User: The target is SycN, a type III secretion chaperone from Pseudomonas: MRRAGGMSMDFCTAAVARFCRDLGVAPAHPQEPLLRLELPDADVLQLERLAGQLTLWLEFSVHGAMFERAMQCALRQVYEHQACGCLLRCGLLADDRLVLLAGLDEQGVTEQALHRAYRLLTRVRTEVLAA
The starting nanobody, numbered sequentially along its chain: QVQLVESGGGLVQPGGSLRLSCAASGRKFPGDGLLIQAWFRQAPGQGLEAVATIMPDEEFAYYADSVKGRFTISRDNSKNTLYLQMNSLRAEDTAVYYCAALEFGPRPKQYWGQGTLVTVSS

This is the structural model for those sequences.
Amino acid sequence: MRRAGGMSMDFCTAAVARFCRDLGVAPAHPQEPLLRLELPDADVLQLERLAGQLTLWLEFSVHGAMFERAMQCALRQVYEHQACGCLLRCGLLADDRLVLLAGLDEQGVTEQALHRAYRLLTRVRTEVLAA
Amino acid sequence: QVQLVESGGGLVQPGGSLRLSCAASGRKFPGDGLLIQAWFRQAPGQGLEAVATIMPDEEFAYYADSVKGRFTISRDNSKNTLYLQMNSLRAEDTAVYYCAALEFGPRPKQYWGQGTLVTVSS
Repeated sequence: MRRAGGMSMDFCTAAVARFCRDLGVAPAHPQEPLLRLELPDADVLQLERLAGQLTLWLEFSVHGAMFERAMQCALRQVYEHQACGCLLRCGLLADDRLVLLAGLDEQGVTEQALHRAYRLLTRVRTEVLAA
Repeated sequence: QVQLVESGGGLVQPGGSLRLSCAASGRKFPGDGLLIQAWFRQAPGQGLEAVATIMPDEEFAYYADSVKGRFTISRDNSKNTLYLQMNSLRAEDTAVYYCAALEFGPRPKQYWGQGTLVTVSS
């Protein structure tokens, strides 16, 4: 059988590259295990491939006056989404920056799965900021 | 892994009191107590409601309107334990109560407990 695998791109890398292109933030090296993408409004999206998982990290700012409500909303969203198809997590990077994380099994990463995870993160961000 | 464990739930009559505790099991939290901690509750058939939140400096606590004046959140840093003092309990306070924590840091984490049932009934 002719060797075809040496010519093909890793399917996860290809999906990541297409996803980033759709966002208008195409990285120079989409195969890297950690990608950091600058988004509008000082938001940051990171994609991390580690230990068979791909994790999307969406970082965004929260005004100090709304911080407690935003944090409570983020925790509630994490709890209520535990039954969904991707692991939603949240955290604090600083007293004015929240992070939302969505995890995917690397074997199940497709462009469509990346878009679904990103839409979840952005929807939750909107709810957190409106709290 | 850090696991939060609630205790102190049970059956109580209207007008009674309970004190809930939430302790970390396993490793101690990293950092110098830079945690935001909260109590949530979920009544049967209802969504999750934030009950009380305490900031790391303990000067700021936030309460849901439904519990203001009746519930008090507090933290004992020497015991690494979060408390919820619940006074003047009402039937609508019946719920599973959860503690939660958010940790600051370069790889931030959230933590949830398993819940403790509070039933307020005659």

Reply: Every structure and binding effect here is computed, not measured.

User: Is binding gained or reduced with the nanobody mutation P108->K?

Reply: Reduced, by prediction. The CDR3 proline rests against target W57, G91, L92, L93 and V99, whereas the lysine mutant has no reliable placement. A flexible, charged side chain probably suits this largely nonpolar patch poorly.

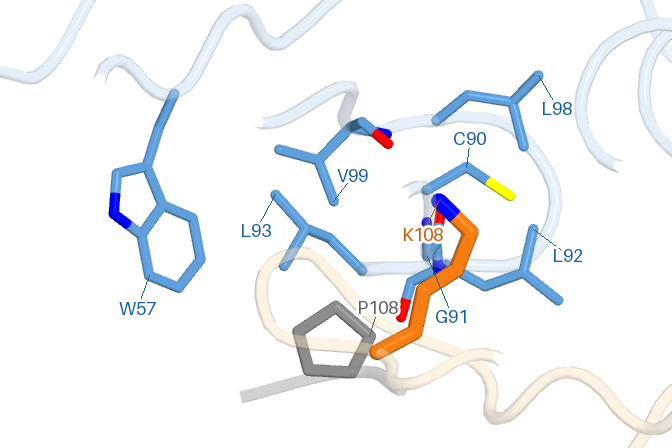
P108->K overlaid on the earlier pose, with the old side chain gray, the new one orange and target residues, including W57, L92 and V99, blue. In every panel, a dashed line is a polar contact in that particular model; the text goes by what most predictions agree on, which may be fewer bonds.

User: What does L102->D do to binding?

Reply: It weakens predicted binding. In CDR3, L102 contacts target M71 on a helix and C90, G91 and L92 on a strand. The mutant's pose is uncertain, but burying a carboxylate there would likely be costly.

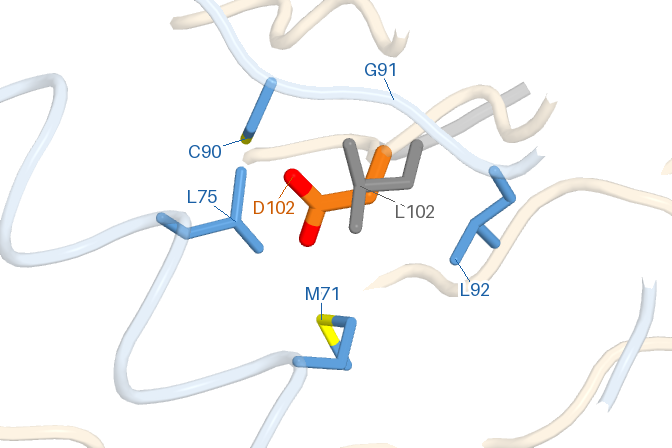
L102->D overlaid on the earlier pose, near target M71, L75, C90 and L92.

User: Does I36->Y hurt binding?

Reply: No, it is predicted to help greatly, and this mutant becomes the incumbent. The CDR1 isoleucine touches target F67, M71 and L92. Tyrosine lies against target E68, M71 and L75 and hydrogen-bonds to E68, while binder T53 switches its hydrogen bond from target Q72 to E68. The ring plausibly covers the helix's nonpolar surface while its hydroxyl reaches the acid.

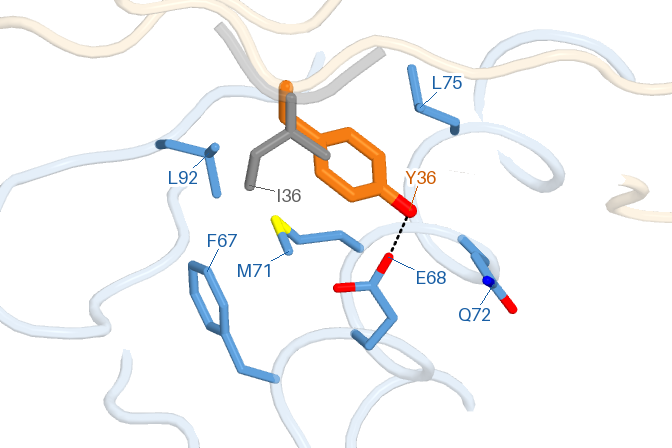
I36->Y among target F67, E68, M71, L75 and L92.

User: Good or bad for binding: Y36->S?

Reply: Very bad, in the prediction. No dependable pose emerges. Serine retains a hydroxyl, but is presumably too short to reach target E68 or cover M71 and L75 as tyrosine does.

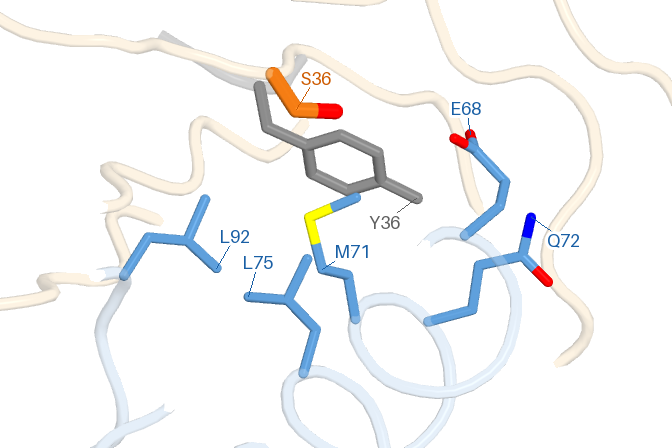
Y36->S overlaid on the earlier pose, near target E68, M71 and L75.

User: Y36->V: keep or toss, binding-wise?

Reply: Toss; modelled binding worsens. Valine touches only target L92, giving up tyrosine's contacts with E68, M71 and L75, although binder T53 regains its hydrogen bond to target Q72. Hydrophobicity alone seems insufficient here, and Y36 stays.

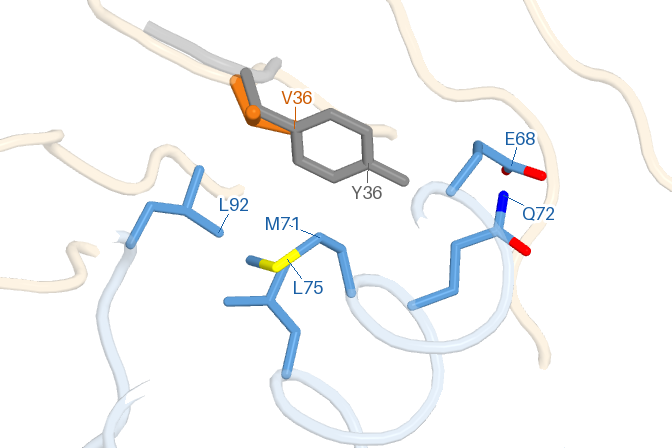
Y36->V with target E68, M71, Q72, L75 and L92.

User: How does the P108->M mutant stack up against the incumbent on binding?

Reply: Far behind it, as computed. Proline sits against target G91, L92, L93 and V99, while the methionine mutant cannot be placed with confidence. Since methionine is nonpolar, charge alone cannot explain the losses here; proline's compact, rigid ring may be what matters.

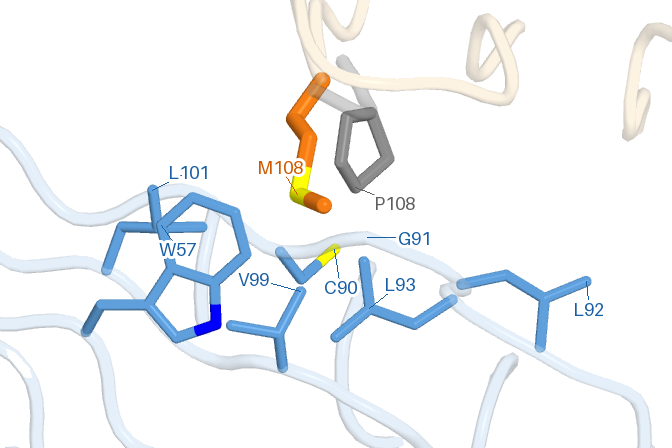
P108->M near target W57, G91, L92, L93 and V99.

User: Is binding gained or reduced with E103->K?

Reply: Neither; predicted binding is about the same, so the incumbent keeps E103. This CDR3 residue pairs backbone to backbone with target L92. Lysine only grazes L92, and binder R107 loses contact with target W57. Glutamate's side chain has no evident partner, which may explain the tolerance, though the contacts leave unclear why losing the hydrogen bond costs so little.

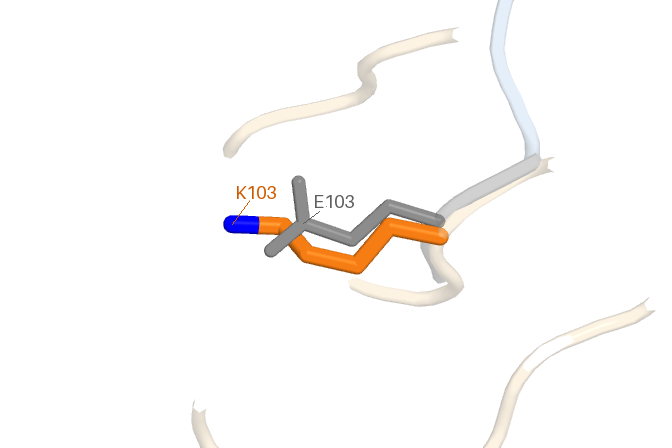
E103->K, with no target residue near enough to draw.

User: What does P106->I do to binding?

Reply: It is expected to weaken binding. This CDR3 proline only brushes target W57 and L93, and isoleucine brushes just W57. Elsewhere, binder Y98 loses its hydrogen bond and packing with target Y79, and binder P108 loses target L92. Proline may work indirectly, by shaping the loop.

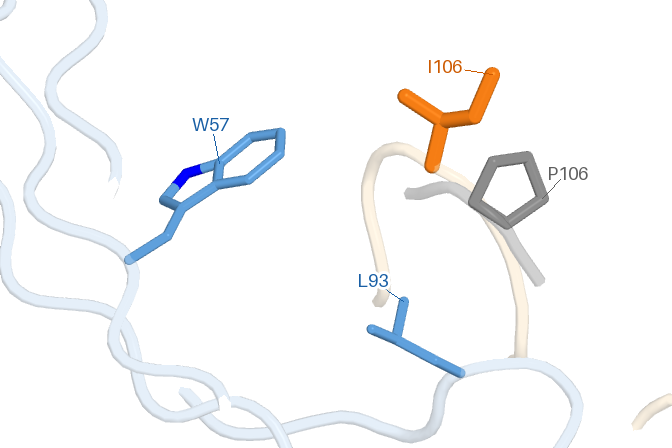
P106->I beside target W57 and L93.

User: Does A101->F hurt binding?

Reply: Yes, it hurts predicted binding badly. The CDR3 alanine makes only glancing contact with target L75, and the mutant has no trustworthy pose. A bulky ring might distort the loop's base, but the contacts don't establish a cause.

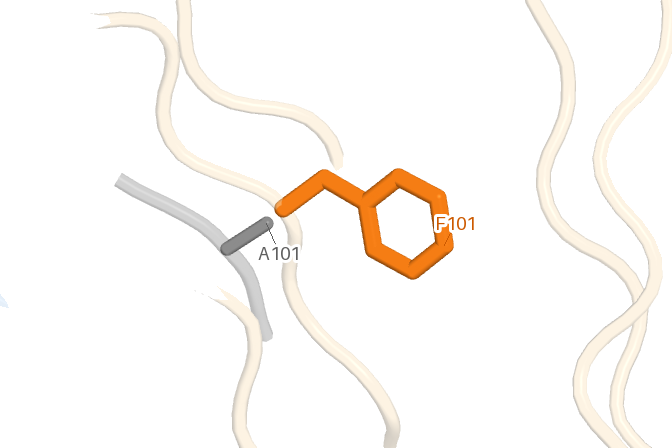
A101->F, with no target residue within drawing range.

User: Good or bad for binding: R107->W?

Reply: Bad, according to the prediction. Tryptophan keeps this CDR3 position against target W57 but forfeits arginine's salt bridge to target E48, a likely cause. Other contacts shift too: binder Y36 now hydrogen-bonds to the backbone of target E68, and binder P108 trades target L92 and L93 for L101.

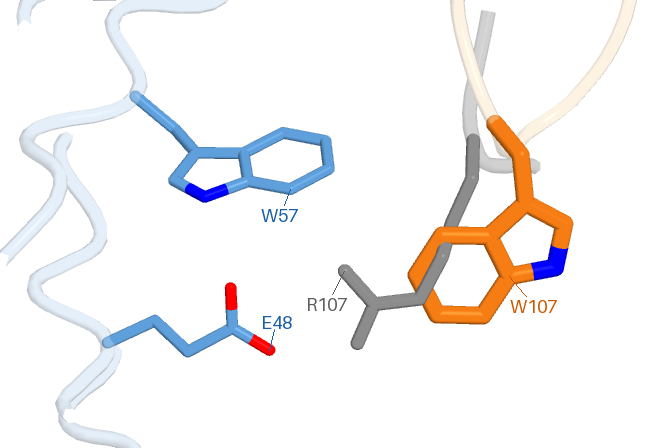
R107->W beside target E48 and W57.

User: G105->N: keep or toss, binding-wise?

Reply: Toss; computed binding worsens sharply. In CDR3, G105 forms a backbone hydrogen bond with target L92, and with asparagine the binding arrangement becomes uncertain. Glycine may permit a turn or close approach that a side chain obstructs.

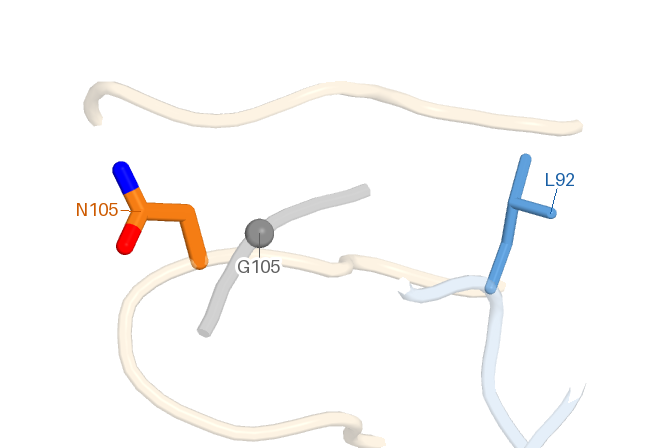
G105->N next to target L92.

User: How does P106->L compare with the incumbent on binding?

Reply: Behind it, as modelled. Leucine keeps proline's faint contact with target W57 but not L93, and binder P108 loses target L92 and L93. As with isoleucine, the loop seems to miss proline's constraint.

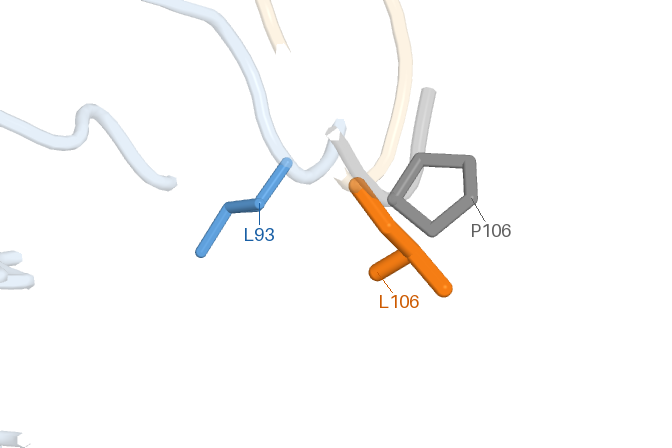
P106->L next to target L93.

User: Is binding gained or reduced with L102->M?

Reply: Gained, by prediction, so M102 joins Y36 in the incumbent. Methionine preserves leucine's contacts with target M71, L75, C90 and L92 and adds G91. Its flexible, unbranched chain probably fits better between helix and strand, while staying nonpolar, unlike aspartate.

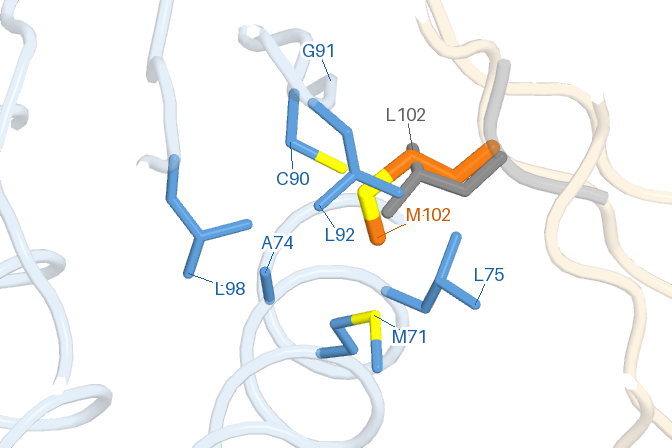
L102->M among target M71, L75, C90, G91 and L92.

User: What does Q110->S do to binding?

Reply: It strengthens predicted binding and is carried forward. The CDR3 glutamine touches target L75, V78, R89 and C90, hydrogen-bonding to C90's backbone through both its own backbone and its side chain. Serine retains the C90 interactions and sheds the rest. A shorter side chain may bond with less strain, though the contacts alone don't explain the gain.

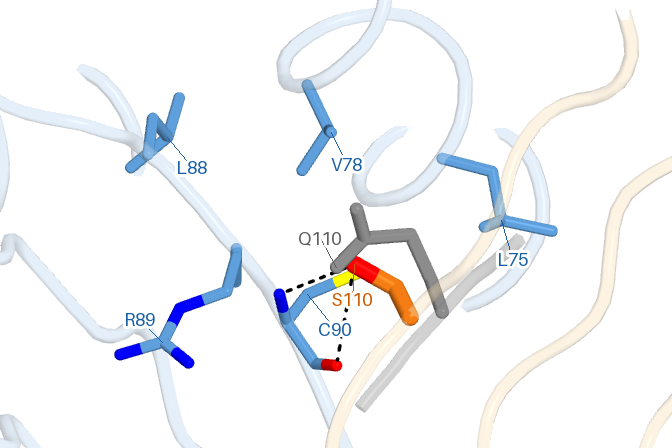
Q110->S with target L75, V78, R89 and C90.

User: Does P108->Q hurt binding?

Reply: Yes, modelled binding suffers, and proline stays. In the incumbent it touches target G91 and V99. Glutamine adds target L92 and L93, plus a hydrogen bond to L92's backbone. Falling behind despite the extra contacts again suggests that proline's rigidity matters.

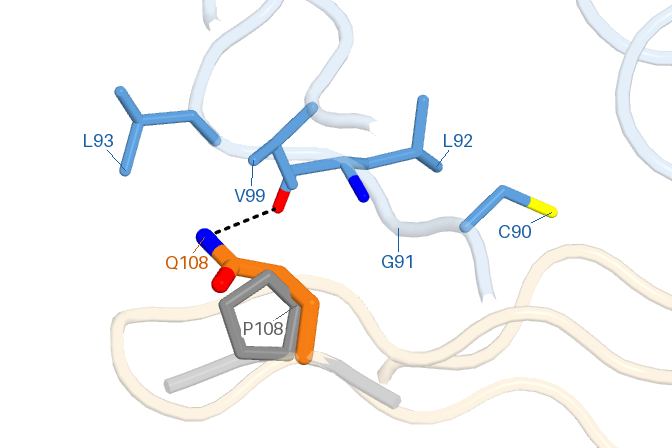
P108->Q near target G91, L92, L93 and V99.

User: Good or bad for binding: K28->S?

Reply: Neither good nor bad in the prediction, so K28 remains. Neither residue makes lasting contact with the target from this CDR1 position, which probably explains the indifference.

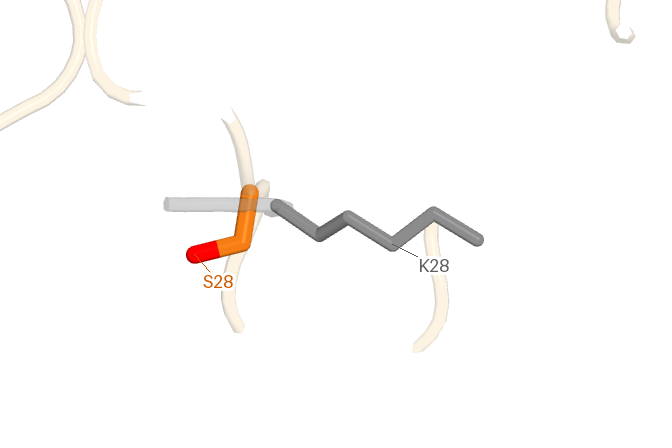
K28->S, with no target residue close enough to show.

User: Which design comes out best overall?

Reply: The one carrying I36->Y + L102->M + Q110->S, which has a confidently modelled interface and is predicted to bind far better than the start.

Its sequence: QVQLVESGGGLVQPGGSLRLSCAASGRKFPGDGLLYQAWFRQAPGQGLEAVATIMPDEEFAYYADSVKGRFTISRDNSKNTLYLQMNSLRAEDTAVYYCAAMEFGPRPKSYWGQGTLVTVSS

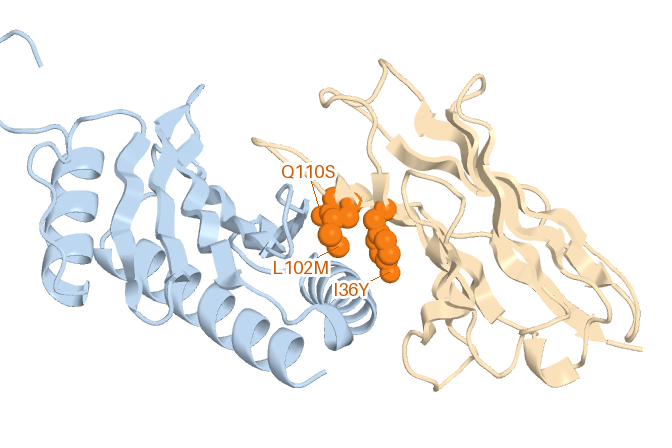
The final complex, with the target pale blue, the binder pale orange and the side chains changed by I36->Y + L102->M + Q110->S as orange spheres.

User: What does this target want from a binder?

Reply: The predictions favor covering its helix while pairing with the neighboring strand. On the helix, they favor tyrosine at binder position 36, spanning target M71 and L75 and hydrogen-bonding to E68. Binder framework residues F40, L48, Y98 and W112 cover the stretch from target Q72 to Y79, though no mutant tests them.

In CDR3, they favor a flexible nonpolar side chain at 102, a small hydrogen-bonding one at 110 facing target C90, and arginine at 107 opposite target E48. Binder positions 103 and 105 meet target L92 through their backbones.

They disfavor smaller residues at binder position 36, an acid at 102, bulk at 101, and replacing G105, P106 or P108, which appear to hold the loop in shape.